Engineer: The target is a nuclease homologue from Bosea lathyri: MVRLDGVEGPGASDVCLDETGAKWACGLQARAALHNLLAGSTLYCKPRQSLGPDQYTSRCVLGSVGGSNWTDRDLAFLLVELGWARPTGTMIERLAPYARAAQQGKLGLWRGDWSIAPPARVN

The starting nanobody, numbered sequentially rather than by an antibody scheme, is: EVKLVESGGGLVQPGGSLRLSCAASGSTSIKGRMGWYRQTPGKQRDLVADIPFSSIARYGDSVKGRFTISRDNTKNTVYLQMNSLKPEDTAVYYCYGLDTDGNGYWGQGTQVTVSS

Predicted starting complex, target first:
Amino acid sequence: MVRLDGVEGPGASDVCLDETGAKWACGLQARAALHNLLAGSTLYCKPRQSLGPDQYTSRCVLGSVGGSNWTDRDLAFLLVELGWARPTGTMIERLAPYARAAQQGKLGLWRGDWSIAPPARVN
Amino acid sequence: EVKLVESGGGLVQPGGSLRLSCAASGSTSIKGRMGWYRQTPGKQRDLVADIPFSSIARYGDSVKGRFTISRDNTKNTVYLQMNSLKPEDTAVYYCYGLDTDGNGYWGQGTQVTVSS
């Protein structure tokens, strides 16, 4: 129900194309990366804007493993730096250096230049 | 199977300098942030400096201007140049690295002692 403010990423069922045009389950891998980032950490979120009942954008920071270290950092920044999210709206300018770094390193979805295939209709 | 190995710690006088190194072995997938945290006994680890794969470094307020972090991605190594050291900088310094799958890795730590 909590959406990170100022970033967008693949949905859990999204499929992407890699650098060779081959399909890969980028949505599941992004979800797994998020799970690993949260493992052993406390997530602290502060609501920013309501989008409706039980829906709002938030700024979330990770608590430290063993203290108040880098994991007090904004989750959106971490996801952008790893290529699992990219900036939107008012956060584009602030996140641009981190998104550019992920893009240059071909991290996450940038391995295929952020190519998300349309959802397939199974039936 | 990823291992982070710190080196360069030791004893220095106030005003002195040290250079820490941290090399990641056994993996080329450490492409997230790498950096340094420090811890004194009974306290939690605090950010000293970190740097993403190819972007702008971040520093803790107490070390800004005195410490410089740099990174050699071809060697999977991060460096911390520590100048104008103070007794308050005495701590165990831990290397940290994040892979693209969101896994975090810690080194075993290296002691830095600044004492007159």

Analyst: All structures and binding effects here are computed by a model, not measured.

Engineer: What does R33Y+Y96W+D99F do to the binder?

Analyst: R33 in CDR1 forms a salt bridge with target E81. In CDR3, Y96 has no steady contact and D99 grazes target L82. Predicted binding is far weaker, with no reliable pose, so the starting design remains the parent sequence. Tyrosine cannot replace arginine's charge, though either added bulky ring could also be responsible.

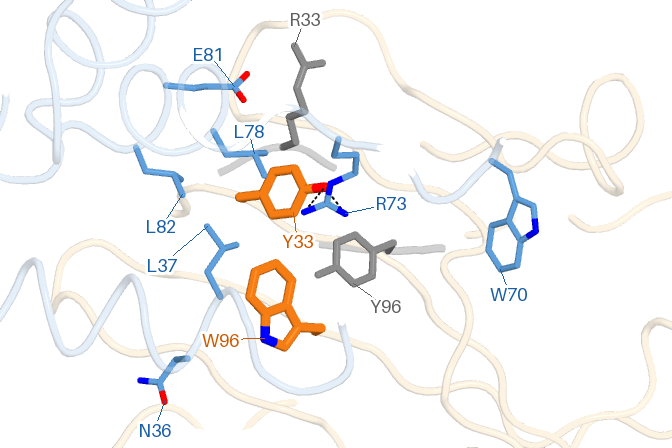
R33Y and Y96W near target L37, E81 and L82, with old side chains gray, new ones orange and target residues blue. Dashes in these pictures mark polar contacts in a single prediction; only those that persist from model to model count as bonds in the text.

Engineer: And F53M+S54A+N103A?

Analyst: In CDR2, F53 rests on target G105, and S54 brushes target A101 and Q104. N103 in CDR3 hydrogen-bonds to target N36. The variant ranks far worse, and its placement is uncertain. Alanine lacks the amide for that hydrogen bond, one possible cause.

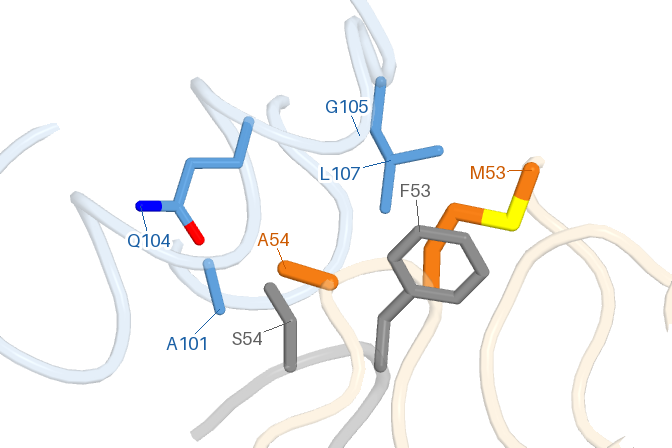
S54A and F53M beside target A101, Q104 and G105.

Engineer: What about R33P+R58N+L98R?

Analyst: R33 pairs with target E81, R58 in CDR2 skims target R73, and L98 in CDR3 lies against target L37 and L82. This is predicted to be deleterious, without a dependable pose. Removing a salt bridge and pushing a charge between leucines could each be costly.

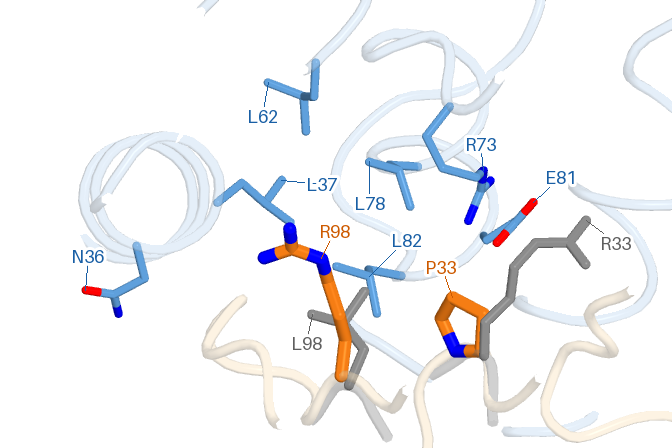
L98R and R33P near target L37, E81 and L82.

Engineer: How does K31M+D101F+G102R fare?

Analyst: K31 in CDR1 leans on target L107. In CDR3, D101 hydrogen-bonds to the backbone of target N36, and G102 makes a backbone-to-backbone bond with target L37. The variant comes out far behind in the prediction, with no settled pose. Such a close backbone approach may leave little room for arginine.

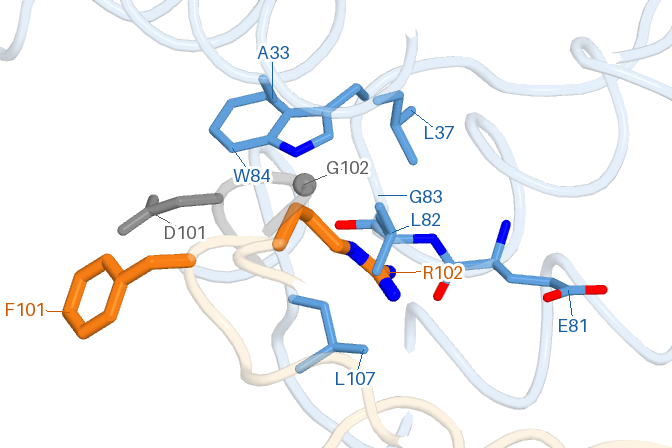
G102R and D101F overlaid on the parent's pose, near target A33, L37 and W84.

Engineer: Suppose the swaps are S54M+T100M+G102W.

Analyst: S54 lightly touches target A101 and Q104, while T100 in CDR3 and G102 hydrogen-bond to the backbones of target W84 and L37, respectively. Predicted binding is much weaker, and the docking is unresolved. Replacing glycine with the largest side chain could crowd the loop off the target.

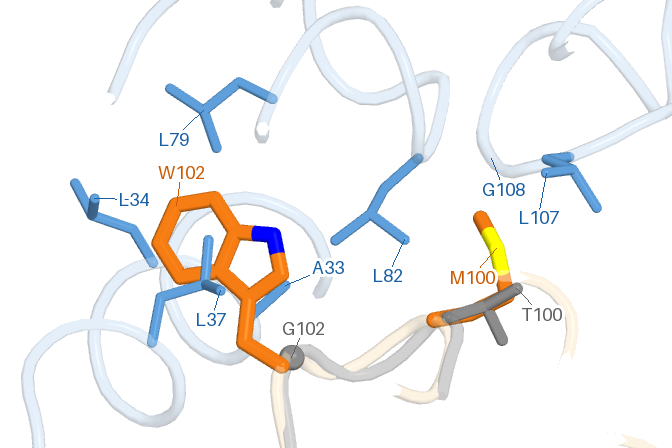
G102W and T100M overlaid on the parent's pose, near target L37, L82 and L107.

Engineer: What happens with R33S+S54V+G102N?

Analyst: R33 bridges to target E81, S54 sits at the edge of target A101 and Q104, and G102 bonds to target L37. It ranks far worse, with no trustworthy pose. Serine gives up the charge, and even asparagine may restrict a turn that relies on glycine's flexibility.

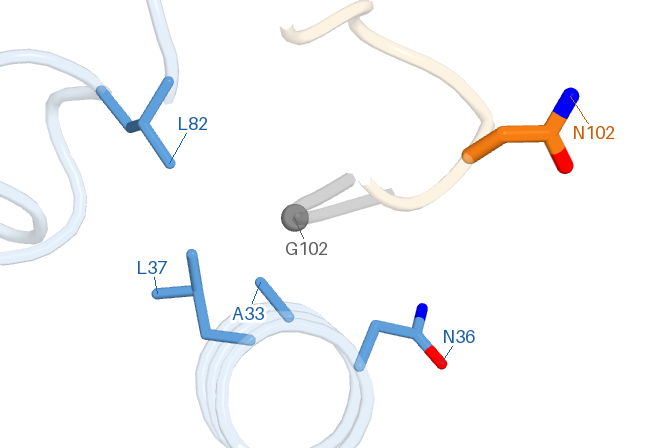
G102N overlaid on the parent's pose, near target A33, N36 and L37.

Engineer: And S54M+L98F+T100W?

Analyst: S54 has only its glancing contacts, L98 meets target L37 and L82, and T100 bonds to target W84. This is predicted to be strongly deleterious, and no clear pose emerges. The aromatic rings suit a greasy surface chemically, but may be too large here.

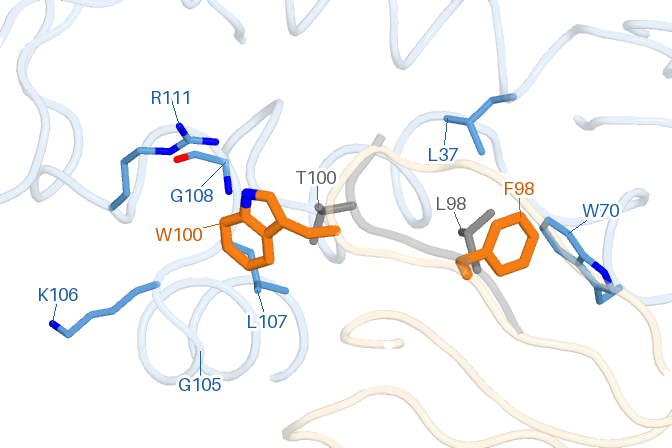
T100W and L98F overlaid on the parent's pose, near target L37, L107 and G108.

Engineer: What does P52R+F53M+G104Y give?

Analyst: P52 in CDR2 grazes target Y98, F53 rests on target G105, and G104 in CDR3 has no steady partner. The variant ranks better and becomes the parent sequence. R52 forms a salt bridge with target E81 and lies against target A101. M53 only brushes target G105 and L107, as Y104 does target L37 and L78.

Elsewhere, R33 gains a salt bridge to target D72, and binder S54 and I56 settle onto target Q104 and A101. Binder K31, Q44 and L98 lose their packing on target L107, G67 and L37, respectively. Better charge pairing with the acidic patch plausibly helps, though no swap is isolated. F53M also appeared in a losing variant, so a loss need not implicate every swap.

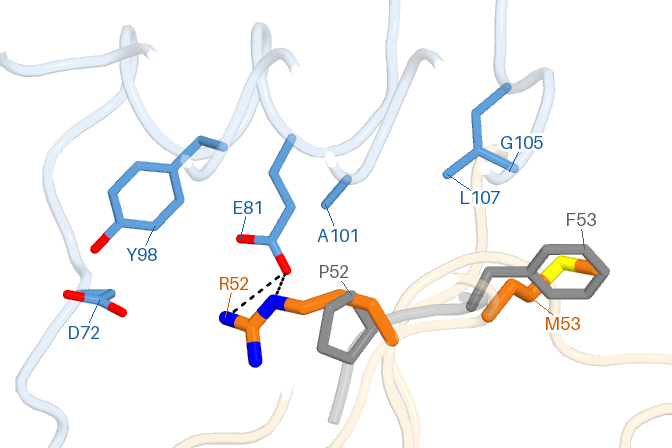
P52R and F53M near target D72, E81 and A101, with the old binder overlaid on the new pose.

Engineer: From that parent, what about R33K+L98M+D101N?

Analyst: R33 now pairs with target D72 and E81, L98 presses on target L82, and D101 bonds to target N36. Predicted binding is far weaker, with the pose in doubt. The swaps are conservative, but lysine may not span two acids as arginine's broad guanidinium can.

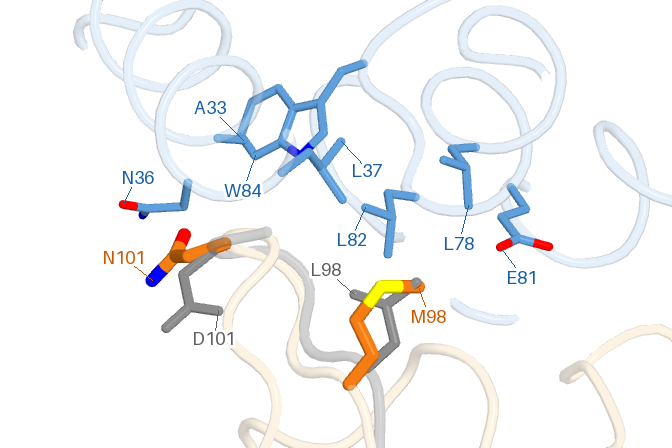
D101N and L98M near target N36, L37 and L82.

Engineer: How about G32D+S54R+D101Y?

Analyst: G32 in CDR1 skims target L82 and L107, S54 lies on target Q104, and D101 bonds to target N36. It comes out far behind in the prediction and lacks a reliable pose. Aspartate at 32 would face leucines near the acidic target E81, a likely mismatch.

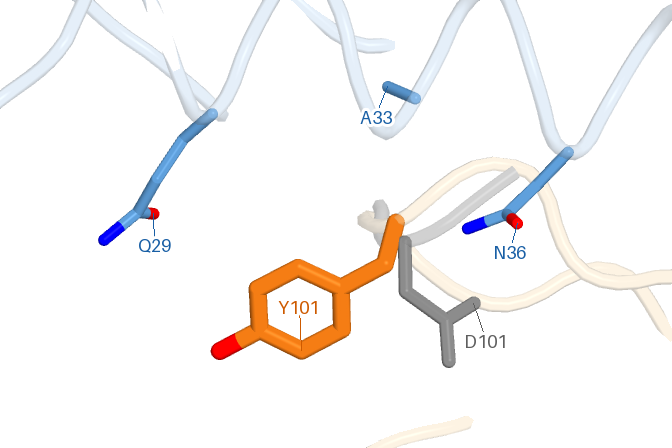
D101Y beside target Q29, A33 and N36.

Engineer: And R33P+D99S+G102H?

Analyst: R33 holds target D72 and E81, D99 grazes target L82, and G102 bonds to target L37. The variant ranks far worse, with no definite placement. Proline cannot form either salt bridge, and histidine may crowd the backbone contact.

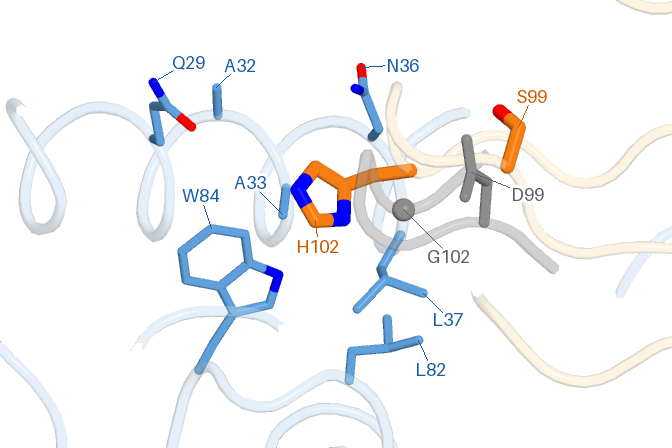
G102H and D99S overlaid on the parent's pose, near target N36, L37 and L82.

Engineer: What is predicted for I56L+L98I+D99S?

Analyst: I56 in CDR2 sits on target A101, while L98 rests against target L82 and D99 just reaches it. The set is predicted to be strongly deleterious, leaving the pose uncertain. Branching can matter in a snug fit, but the contacts don't explain so large a drop.

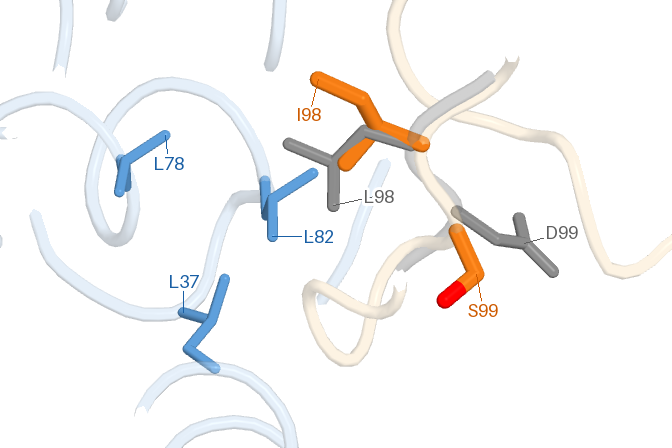
L98I and D99S overlaid on the parent's pose, near target L37, L78 and L82.

Engineer: Then R52M+I56W+G102V?

Analyst: R52 pairs with target E81 and, like I56, contacts target A101. G102 bonds to target L37. Predicted binding is much weaker, with no convincing pose. Methionine drops the positive charge, while tryptophan and valine add bulk that may not fit.

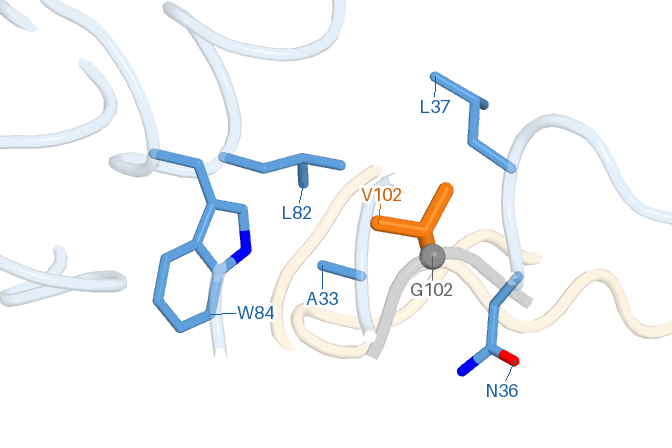
G102V near target A33, N36 and L37.

Engineer: Where does R33K+G102L+Y104W land?

Analyst: R33 bridges target D72 and E81, G102 bonds to target L37, and Y104 brushes target L37 and L78. It ranks far worse, and the docking is unclear. Every variant replacing R33 or G102 has lost, suggesting both matter, although neither was changed alone.

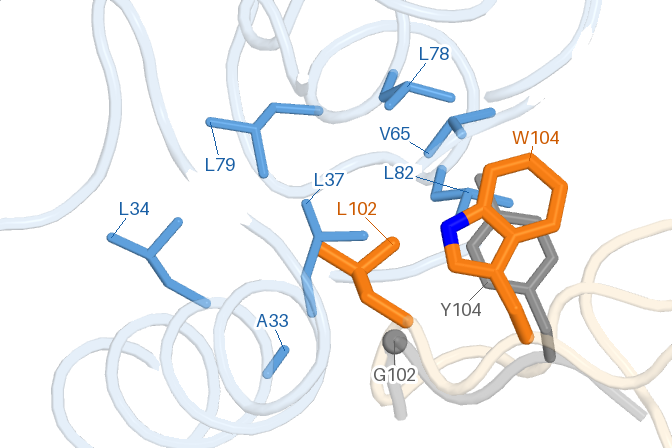
G102L and Y104W near target L37, L78 and L82.

Engineer: What about R52K+I56P+D101S?

Analyst: R52 contacts target E81 and A101, I56 also meets A101, and D101 bonds to target N36. This comes out well behind in the prediction, without a stable placement. Lysine preserves the charge but not arginine's shape, and proline could distort CDR2.

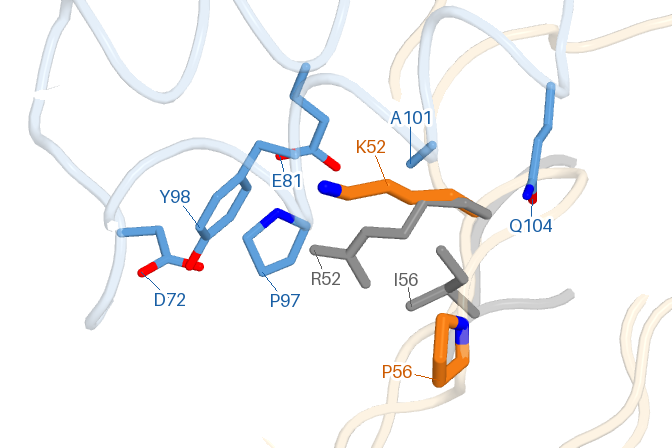
R52K and I56P overlaid on the parent's pose, near target E81, Y98 and A101.

Engineer: And S54L+D99N+T100V?

Analyst: S54 lies on target Q104, and D99 grazes target L82. T100 bonds to the backbone of target W84 and leans on target L107. The variant is predicted to be beneficial and becomes the parent sequence. V100 keeps the hydrogen bond and packs against target L82 and W84, while L54 and N99 retain their predecessors' contacts. Binder R52 and I56 gain contacts with target Y98 and P97, respectively.

Valine is a nonpolar match for threonine's shape, so it may suit this hydrophobic patch without the bulk of methionine or tryptophan. The other swaps could contribute too.

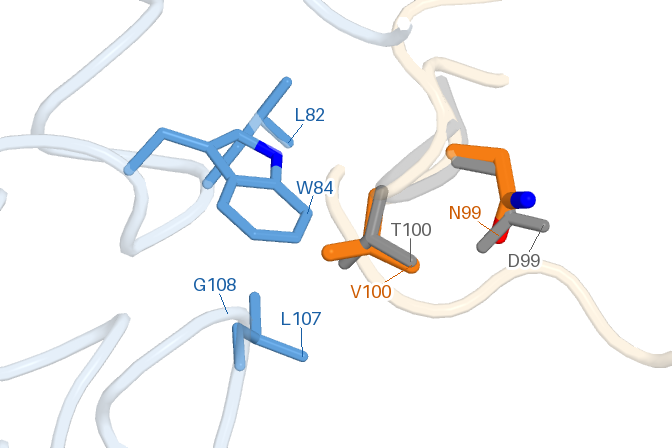
T100V and D99N beside target L82, W84 and L107.

Engineer: From there, what does G32V+S55G+R58K do?

Analyst: G32 just reaches target L107, S55 in CDR2 has no steady contact, and R58 by now forms a salt bridge with target D72. Predicted binding is stronger, so this becomes the parent sequence. V32 nestles against target E81 and L82, G55 still has no partner, and K58 only skims target D72 and Y98.

Binder R33 adds a hydrogen bond to the backbone of target D72, and M53 and L54 reach target A101. R52 loses its bridge to target E81 and its packing on target Y98, and I56 leaves target P97. Valine may fill a nonpolar gap that aspartate would not suit, but the credit cannot be separated.

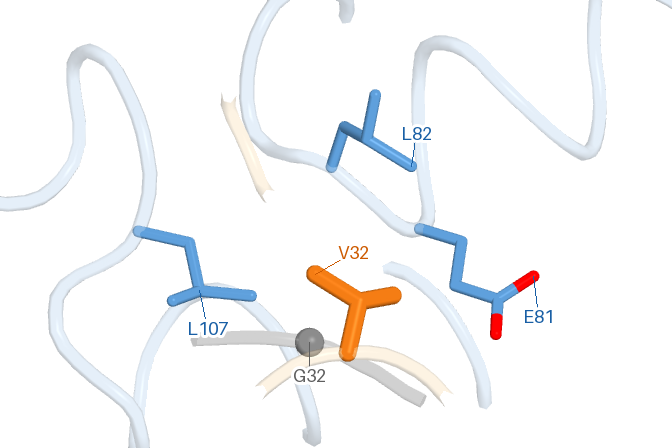
G32V beside target E81, L82 and L107.

Engineer: How does L98Y+V100M+D101V compare?

Analyst: L98 rests on target L82, V100 lies against target W84 and bonds to its backbone, and D101 bonds to target N36. It ranks far worse, with no reliable pose. Larger residues may overfill 98 and 100, and valine's side chain cannot hydrogen-bond as aspartate's can.

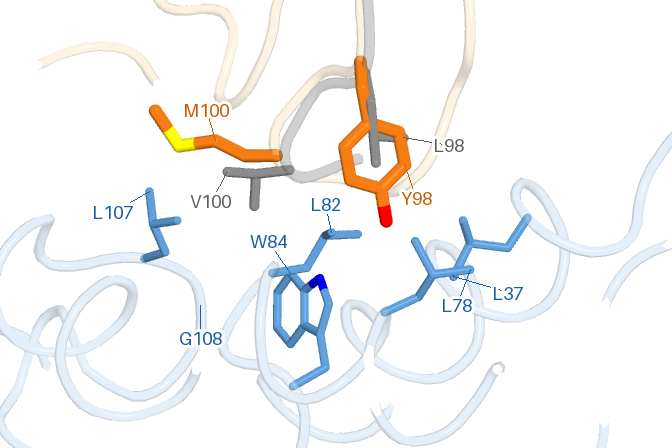
V100M and L98Y overlaid on the parent's pose, near target L37, L82 and W84.

Engineer: And L54R+D101Y+N103K?

Analyst: L54 covers target A101 and Q104, D101 bonds to the backbone of target N36, and N103 rests against that same residue. Predicted binding is far weaker. R54 keeps both contacts and adds a hydrogen bond to target Q104, Y101 retains the backbone bond, and K103 only grazes target N36. However, L98 leaves target L82, and V100 loses both its packing and its bond with target W84. The swaps seem to dislodge CDR3, which a new hydrogen bond elsewhere does not offset.

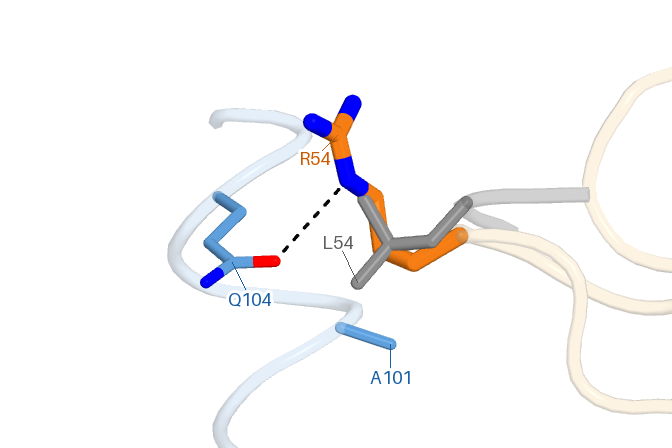
L54R beside target A101 and Q104.

Engineer: Which design is best overall?

Analyst: The one combining P52R+F53M+G104Y, S54L+D99N+T100V and G32V+S55G+R58K. It ranks far better than the start, and its interface is confidently predicted.

Its sequence is: EVKLVESGGGLVQPGGSLRLSCAASGSTSIKVRMGWYRQTPGKQRDLVADIRMLGIAKYGDSVKGRFTISRDNTKNTVYLQMNSLKPEDTAVYYCYGLNVDGNYYWGQGTQVTVSS

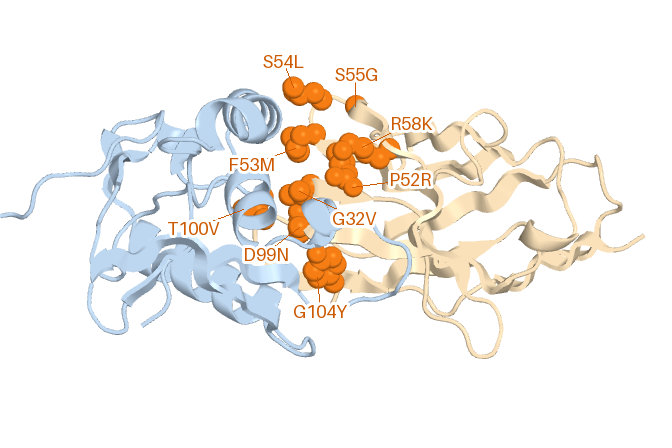
The final complex, with the target pale blue, the binder pale orange and side chains that differ from the start as orange spheres.

Engineer: So what does this target want from a binder?

Analyst: The predictions favor arginines facing its acidic patch. In the best design, binder R33 pairs with target E81 and bonds to the backbone of target D72, while R52 forms a salt bridge with D72.

Around those charges, they favor modest nonpolar side chains: V32 and L98 on target L82, V100 on target W84, M53 on target A101 and L107, and L54 on target A101 and Q104. Framework Y37 adds packing on target V65.

CDR3 appears to need a close fit, with V100, D101 and G102 hydrogen-bonding to the backbones of target W84, N36 and L37, and N103 resting on target N36. The predictions argue against replacing either arginine, even with lysine, altering L98 or D101 through N103, putting an acid at 32, or adding bulk at 100. Because the swaps always came in groups, these preferences are inferred from patterns across variants.